# Redesigning a two-helix minibinder against a MarR-type domain

## The problem the site poses

The target is an HTH marR-type domain-containing protein from Acidiplasma, and the site is built almost entirely from its helices. It is chemically mixed. Greasy side chains (W8, L11, I14, L15, I19, I22, I33, I137) lie beside tyrosines (Y18, Y36, Y40, Y100), while lysines (K37, K108, K116, K127) and the acidic D12 stand among them. A binder must bury hydrophobic surface there without stranding charges.

Target sequence: MDDTLEIWEYLDKILGCYIKKIKLRLEKDGLTITDYKIIYLLTKGQQPMKNIAGELSLANGWVTDIVDRLERKNLLLRKHDMNDRRIVNVELTKEGRNYYEELGLFIKNIISESLKNLNKDEIENFKLILNKISDAIGTELLKSN

The starting binder is a 63-residue minibinder that uses two helices. On helix 1, F26 packs on the target's L11, I14, L15 and Y18, L22 reaches Y18, F126 and L130, and R33 pairs with D12. On helix 2, L50, F53, M54 and H57 cover the tyrosine-rich side, and D49 pairs with K37.

Starting binder sequence: DDDDEDEDEEEEEERLAAGRELMAVFEALVALRKELNDDGDDDDEDRLDLAIFMYHHLRDYLQ

Backbone model:
């Protein structure tokens, strides 16, 4: 029997559980994962609309529809550039920033709860195992991109 | 022992650090599956994106 496949199946199930919980939380709030991607980008500062489309590989019309919806929810706002009206900049409102922080606390709680039954030695061993796995499969995707 | 509050906070930080490393592993594994497998499954893109975002939330918190 291939223990490697069993380990992969366990990891995939754990990730699936996290994603399901986050998707359900976003749905309860009237949001999608794409909505959250846009909110995340805007935590780094205001962005031109075409930067959002490019970063997320979305058609411009899709981005416009999403921004309209998020603006109606008061999570972000648009500003036309006074010098070049073809440029529309988007930024988070205070409510959008607060939502991002609340979702961050929700995410931290999901992860903390999933690991709560591990004692101190088990946590340390788990970290070592995860580092070995990361090293083996290349960690360049894990850097701040 | 009057250190209980400090140990609880340190335990939570270590747990979240392990969680951060777990998200890093998830990000790498989903990226490999996407690279090897092809079909353009939208669920795989959501999985990769969420693993990245969860990692960044944990990194920001542990700062």
């Amino acid at each position: 029997m291939d223990d490697t496949l069993e380990i992969w199946e366990y990891l995939d199930k754990i990730l699936g559980c996290y994603i399901k919980k986050i998707k359900l939380r976003l749905e309860k709030d009237g949001l999608t994962i794409t909505d959250y991607k846009i909110i995340y980008l805007l935590t780094k500062g205001q962005q031109p609309m075409k930067n959002i489309a490019g970063e997320l590989s979305l058609a411009n019309g899709w981005v416009t529809d999403i921004v309209d919806r998020l603006e109606r929810k008061n999570l972000l706002l648009r500003k036309h550039d006074m010098n070049d009206r073809r440029i529309v900049n988007v930024e988070l409102t205070k409510e959008g920033r607060n939502y991002y922080e609340e979702l961050g606390l929700f995410i931290k709680n999901i992860i903390s709860e999933s690991l709560k039954n591990l004692n101190k030695d088990e946590i340390e061993n788990f970290k070592l195992i995860l580092n070995k796995i990361s090293d083996a499969i290349g960690t360049e995707l894990l850097k701040s991109n | 022992d009057d250190d209980d509050e400090d140990e609880d906070e340190e335990e939570e930080e270590e747990r979240l650090a392990a969680g951060r490393e777990l998200m890093a592993v998830f990000e790498a594994l989903v990226a490999l599956r996407k690279e090897l497998n092809d079909d353009g499954d939208d669920d795989d893109e959501d999985r990769l994106d969420l693993a990245i975002f969860m990692y960044h939330h944990l990194r920001d918190y542990l700062q």

All structures and outcomes here are computed; no experiment has tested them.

## Trial 1: A28Q/L29M/R33K

Relative to the starting design, A28Q/L29M/R33K is predicted to favor complex formation with the target, and it becomes the running best. All three positions are on helix 1. A28 packs only on the target's I137; Q28 keeps that contact and adds hydrogen bonds to S134, side chain and backbone. M29 stays on W8 but leaves I137, and K33 preserves the salt bridge to D12. The new polar contacts at S134 may help, though the three swaps are not separated.

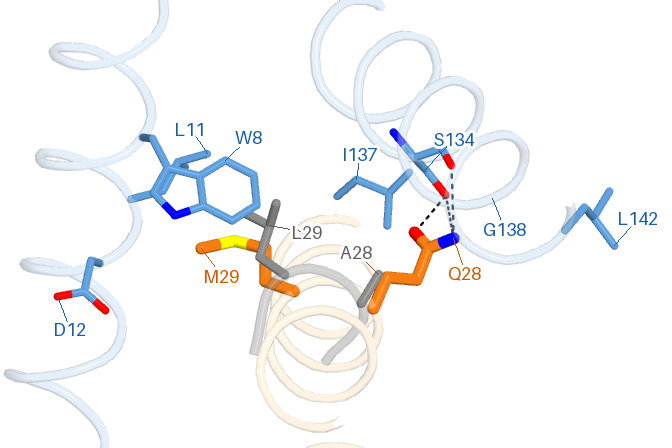
Close-up of A28Q and L29M, with the old side chains in gray, the new ones in orange and target residues W8, L11, D12, S134, I137, G138 and L142 in blue. Each close-up shows one of several predicted models, with close polar atoms joined by dashes; a bond that most other predictions lack is treated as absent in the text.

## Trial 2: R15K/L16G

Against the target, the R15K/L16G variant performs worse than the running best in the predictions, and is dropped. Early in helix 1, R15 lies over the target's S112, L115 and K116, and L16 packs on K108. The variant's pose is too uncertain to show replacement contacts. Glycine has no side chain to pack and tends to loosen helices, a likely part of the loss.

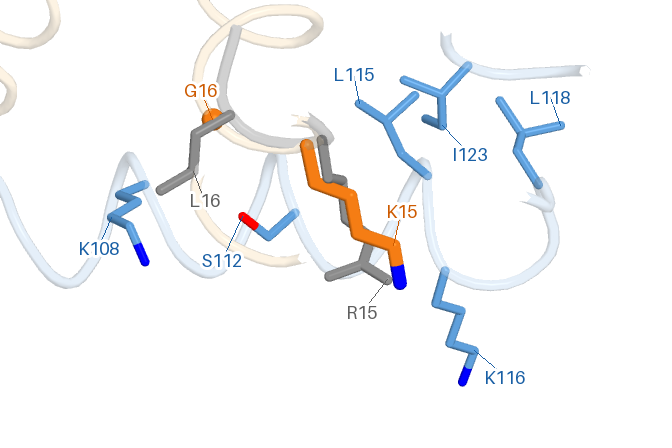
Close-up of R15K and L16G, with target residues K108, S112, L115, K116, L118 and I123.

## Trial 3: L16W/V30Y

In a word, L16W/V30Y is predicted to be worse, so the running best stands. L16 again starts on the target's K108, while V30, further along helix 1, only grazes L15. Neither new side chain can be placed reliably. Both swaps bring in larger aromatic groups, which may not fit the space available, but the pair leaves open which one matters.

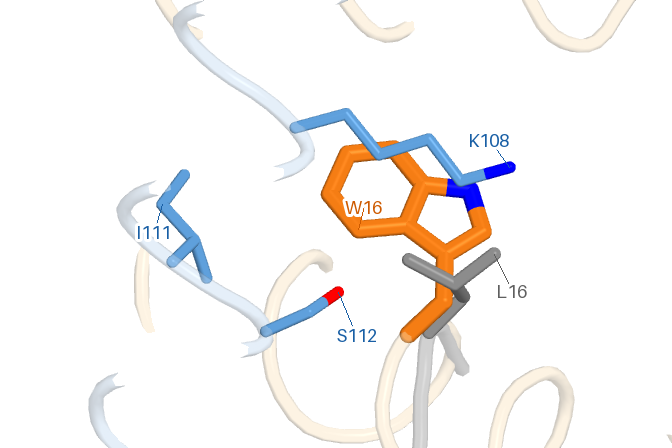
Close-up of L16W, with target residues K108, I111 and S112.

## Trial 4: E21D/L22P/A31V

The E21D/L22P/A31V combination compromises predicted affinity for the target and is not kept. In helix 1 of the running best, E21 packs on the target's L130, L22 fills a space between Y18, F126 and L130, and A31 lies near L141. No dependable pose emerges for the variant. Proline is a poor fit inside a helix, so L22P is the natural suspect, though not an isolated one.

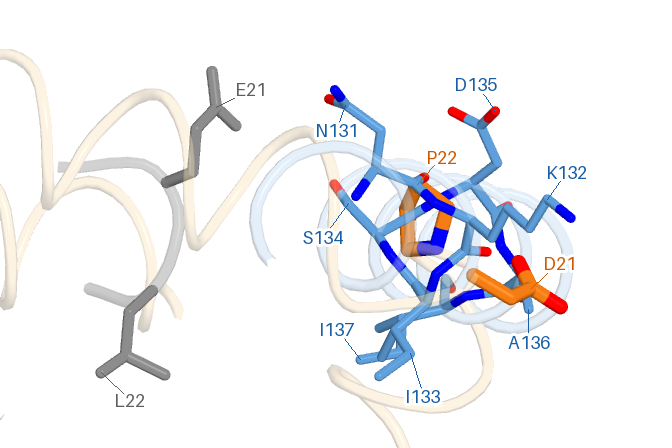
Close-up of L22P and E21D, the variant laid onto the earlier design's pose, with target residues N131, K132, I133, S134, D135, A136 and I137.

## Trial 5: L50M/D60A

With the running best as reference, predicted affinity is about maintained following L50M/D60A, and the swaps are not carried forward. On helix 2, L50 packs on the target's I19, I22, K23, I33 and Y36; M50 keeps the three isoleucines. D60 gives up a salt bridge with K44, and K33 loses its pairing with D12, while D46 gains one with K37. Leucine and methionine are both hydrophobic and similar in size, which fits the small net effect.

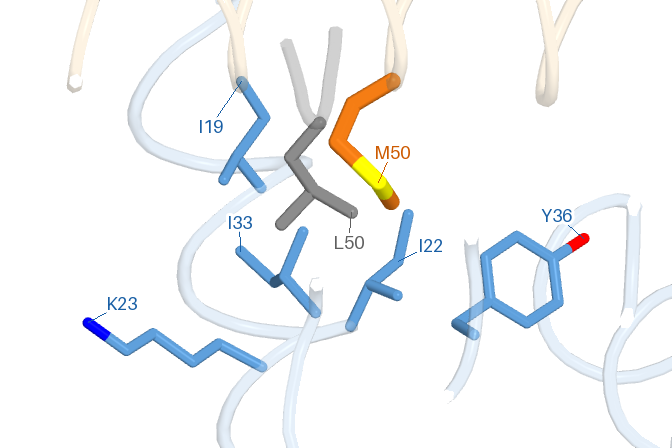
Close-up of L50M, with target residues I19, I22, K23, I33 and Y36.

## Trial 6: F26K/A51L

F26K/A51L seems to disfavor complex formation with the target relative to the running best, according to the model, and is set aside. F26 sits on helix 1 against the target's L11, I14, L15 and Y18; A51, on helix 2, also touches L15. The variant yields no trustworthy pose. Putting lysine's charge into so greasy a pocket is probably costly, although A51L could contribute.

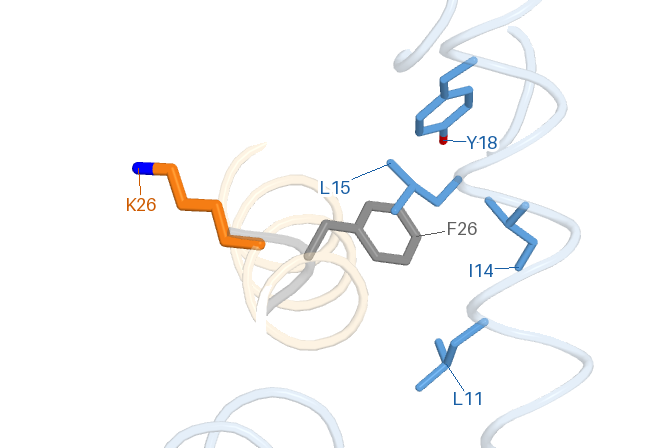
Close-up of F26K, the variant laid onto the earlier design's pose, with target residues L11, I14, L15 and Y18.

## Trial 7: E21D/F53I

Against the target, the E21D/F53I variant is predicted to perform far better than the running best, and it replaces it. D21 makes only light contact with the target's K127 and L130, where E21 packed on L130. On helix 2, I53 holds Y36 and Y40 but releases K37. Elsewhere D46 gains a salt bridge with K37, while K33 loses the one with D12. The contacts do not account for so large a gain, nor do they divide it between the swaps.

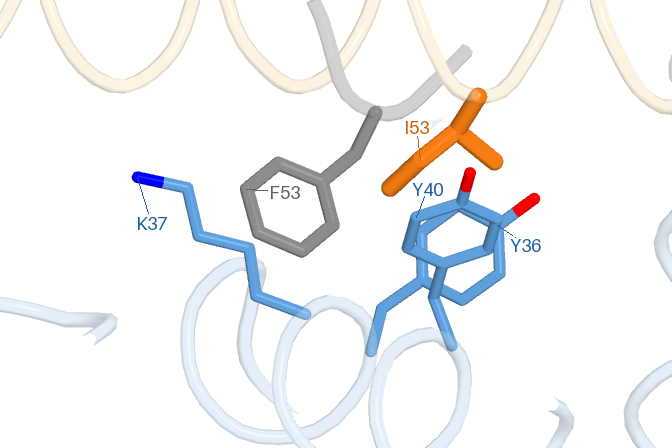
Close-up of F53I, with target residues Y36, K37 and Y40.

## Trial 8: E14L/Y61R

Summed up in a word, E14L/Y61R is predicted to be worse, and the running best is unchanged. E14, near the start of helix 1, lightly touches the target's I123 and K127; L14 packs on K120 and I123 instead. At the end of helix 2, Y61 packs on L105 and K108, and R61 keeps only K108. Losing an acid near lysines while adding a positive charge beside K108 plausibly hurts.

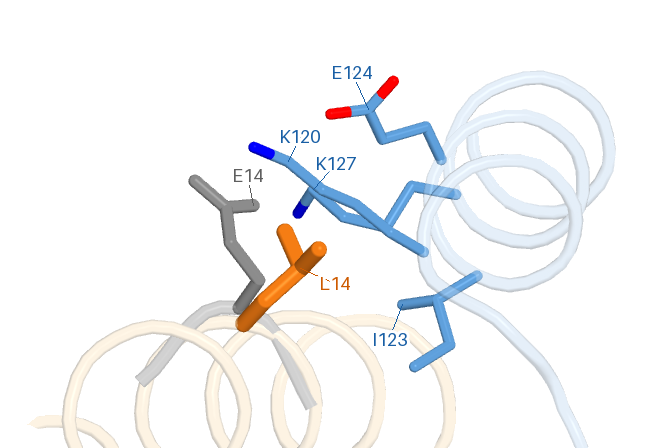
Close-up of E14L, with target residues K120, I123, E124 and K127.

## Trial 9: M29N/H57W/Y61I

The M29N/H57W/Y61I swaps severely compromise predicted affinity for the target and are rejected. M29 packs on the target's W8, L11 and D12 from helix 1. On helix 2, H57 hydrogen-bonds to Y36 and packs on Y100 and G104, and Y61 covers L105 and K108. None of the replacements has a readable pose. Tryptophan cannot reproduce histidine's small polar fit, but the blame may be shared.

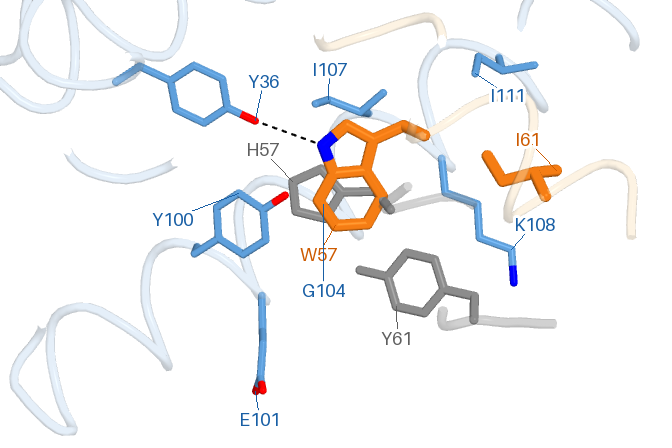
Close-up of H57W and Y61I, with target residues Y36, Y100, E101, G104, I107, K108 and I111.

## Trial 10: F26Y/I53R

Predicted affinity following F26Y/I53R decreases sharply against the running best, which stays in place. F26 occupies the target's L11, I14, L15 and Y18 pocket, and I53 packs on Y36 and Y40. The model settles on no clear arrangement for either replacement. Arginine puts a charge where a hydrophobic side chain sat, a probable penalty; F26Y's share is unknown.

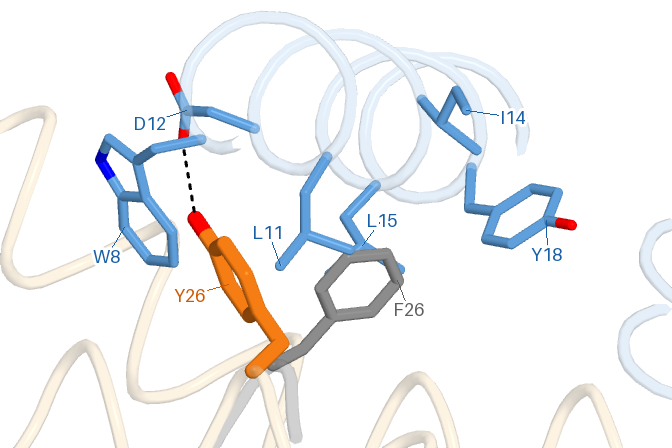
Close-up of F26Y, with target residues W8, L11, D12, I14, L15 and Y18.

## Trial 11: E14L/L58G

E14L/L58G is predicted to disfavor complex formation strongly relative to the running best, and is discarded. L14 packs on the target's K120. On helix 2, L58 packs on K108 and I111, whereas G58 merely brushes I107. D21 gains a salt bridge with K127, but H56 loses its hydrogen bond to Y40. Removing leucine's hydrophobic bulk is a likely cause, with E14L as a possible contributor.

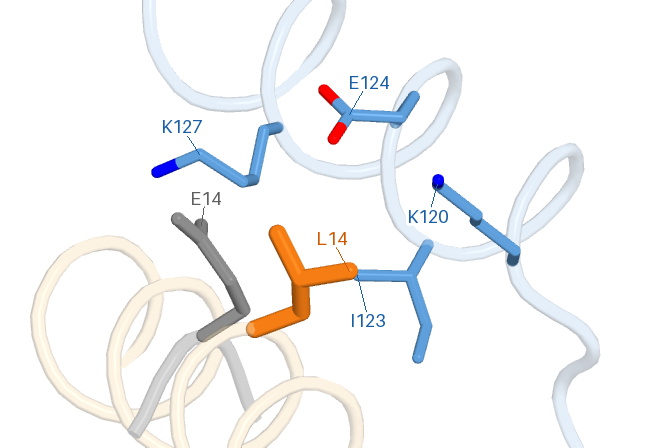
Close-up of E14L, with target residues K120, I123, E124 and K127.

## Trial 12: E14K/L58A

Against the target, the E14K/L58A variant is predicted to perform far worse than the running best, so nothing is carried forward. K14 skims the target's K120, I123 and E124, and A58 has only faint contact with I107 and I111. M54 also lets go of I107. The new D21 salt bridge to K127 does not rescue the variant. A lysine among target lysines and a shortened side chain at 58 both look unfavorable.

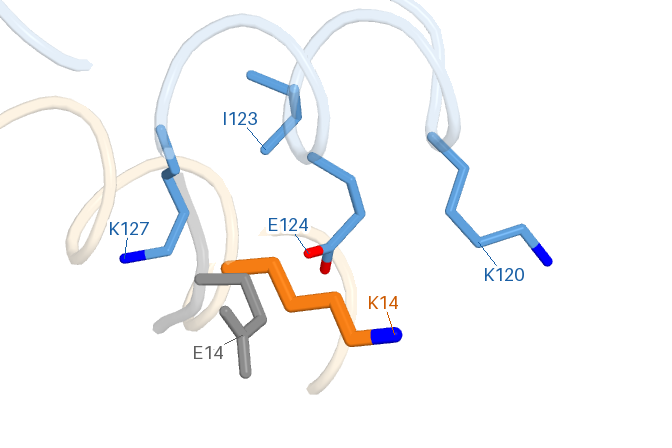
Close-up of E14K, with target residues K120, I123, E124 and K127.

## Trial 13: E11P/L50F/I52M

The word for E11P/L50F/I52M is neutral: the model ranks it about level with the running best, which is retained. Position 11, in helix 1, has no steady target contact before or after. F50 widens L50's footprint on the target's I19, I33 and Y36 to include I22 and K37, and M52 packs on Y40, which I52 only grazed. D46 lets go of I33. The added packing brings no clear predicted benefit, and the contacts do not say why.

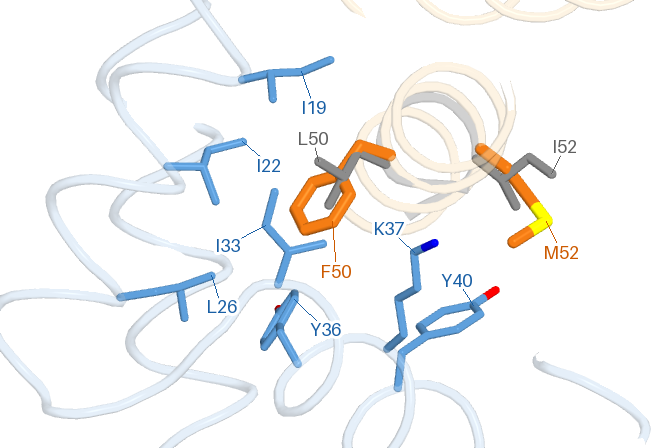
Close-up of L50F and I52M, with target residues I19, I22, L26, I33, Y36, K37 and Y40.

## Trial 14: L32G/L50V/I53F

The L32G/L50V/I53F combination greatly compromises predicted affinity for the target, and the running best holds. L32, late in helix 1, packs on the target's I137 and L141; G32 has no steady contact. V50 exchanges Y36 for I22, and F53 regains K37 alongside Y36 and Y40. Losing hydrophobic cover at 32 is the most visible deficit, but the other swaps may add to it.

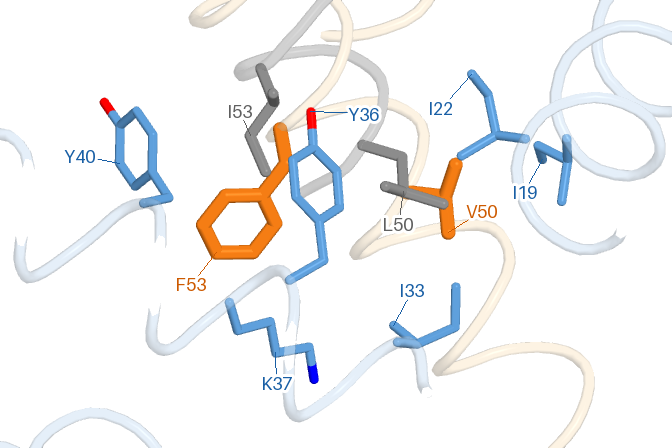
Close-up of I53F and L50V, with target residues I19, I22, I33, Y36, K37 and Y40.

## Trial 15: E14L/F26Y

Predicted affinity following E14L/F26Y decreases relative to the running best, and the pair is not adopted. L14 packs on the target's K120. Y26 forms hydrogen bonds to the backbone of L11 and L15 but no longer packs on I14. Contacts from A18 to I123, M23 to I111 and L58 to K108 also disappear. The new hydrogen bonds apparently do not repay the lost hydrophobic packing.

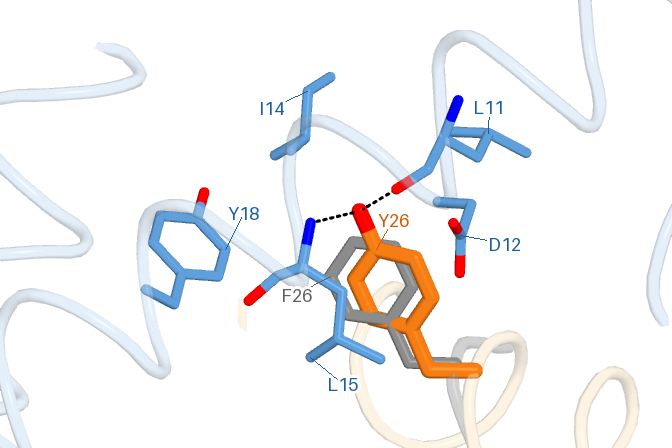
Close-up of F26Y, with target residues L11, D12, I14, L15 and Y18.

## Trial 16: E11R/E12D

E11R/E12D seems to leave predicted complex formation about unaffected relative to the running best, and it is not carried forward. R11 only brushes the target's L118. E12 hydrogen-bonds to S112, but the shorter D12 barely reaches it. R15 gains a hydrogen bond to the backbone of L115, which may offset that loss.

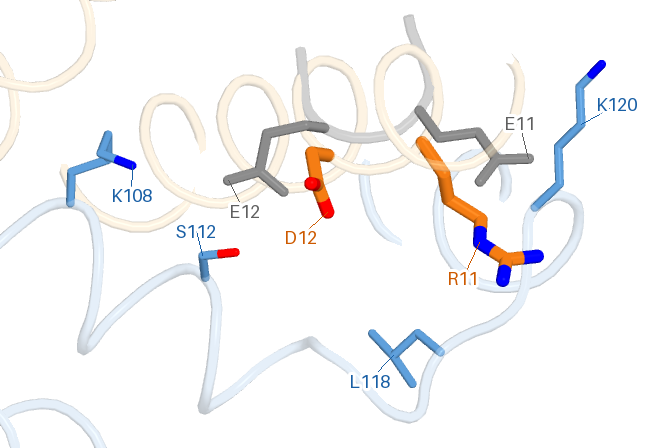
Close-up of E12D and E11R, with target residues K108, S112, L118 and K120.

## Trial 17: E35R/L50M

Against the target, the E35R/L50M variant is predicted to perform better than the running best, and it takes over that role. Near the end of helix 1, E35 barely meets the target's L141 and S144; R35 packs on both and hydrogen-bonds to S144 and to the backbone of L141. M50 trades Y36 for I22. The new polar contacts may explain the gain, since L50M made little difference alongside D60A, but E35R is not tested alone.

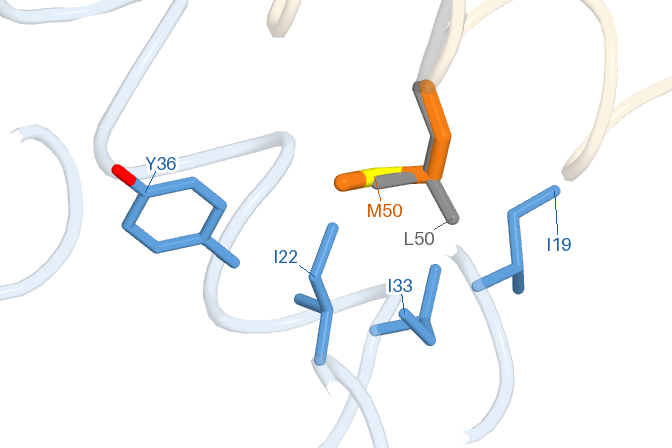
Close-up of L50M, with target residues I19, I22, I33 and Y36.

## The final design

The E35R/L50M variant is the overall best. It also carries A28Q, L29M, R33K, E21D and F53I, and is predicted to be far better than the starting design.

Final binder sequence: DDDDEDEDEEEEEERLAAGRDLMAVFEQMVALKKRLNDDGDDDDEDRLDMAIIMYHHLRDYLQ

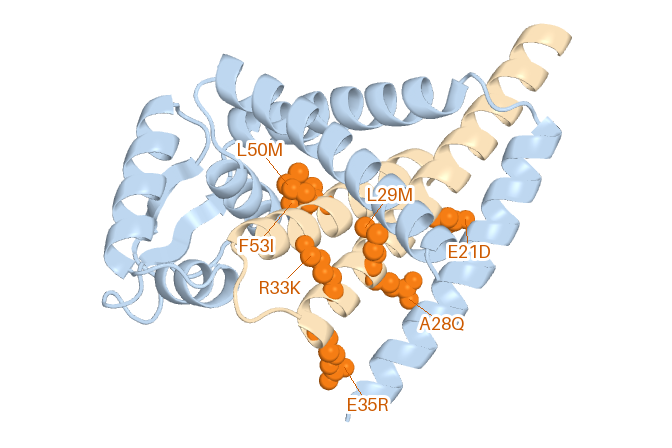
The whole final complex, with the target in pale blue, the binder in pale orange and the side chains that differ from the start as orange spheres.

## What this target wants from a binder

The predictions favor a hydrophobic core along helix 1. Position 26 appears to want phenylalanine against the target's L11, I14, L15 and Y18: variants with lysine or tyrosine there all fare worse, though always with a partner swap. Leucines at 16, 22 and 32 look worth keeping, and glycine or proline at these positions is best avoided.

On helix 2, position 58 seems to need leucine's bulk over K108 and I111, as both truncations accompany large predicted losses. Position 50 is more forgiving: methionine and phenylalanine are tolerated, while valine appears only in a poor combination. Isoleucine at 53 suits the Y36 and Y40 patch in the best designs, and arginine there looks risky. H57 and Y61 are safer left alone, although their swaps were never isolated.

Polar groups seem most useful at the rim. Q28 meets S134, R35 meets L141 and S144, R47 pairs with D12, and D46 and D49 pair with K37. An acid at 14, near the target's lysines, looks safer than leucine or lysine, again without an isolated test. Position 11 tolerates change, in keeping with its scant contact.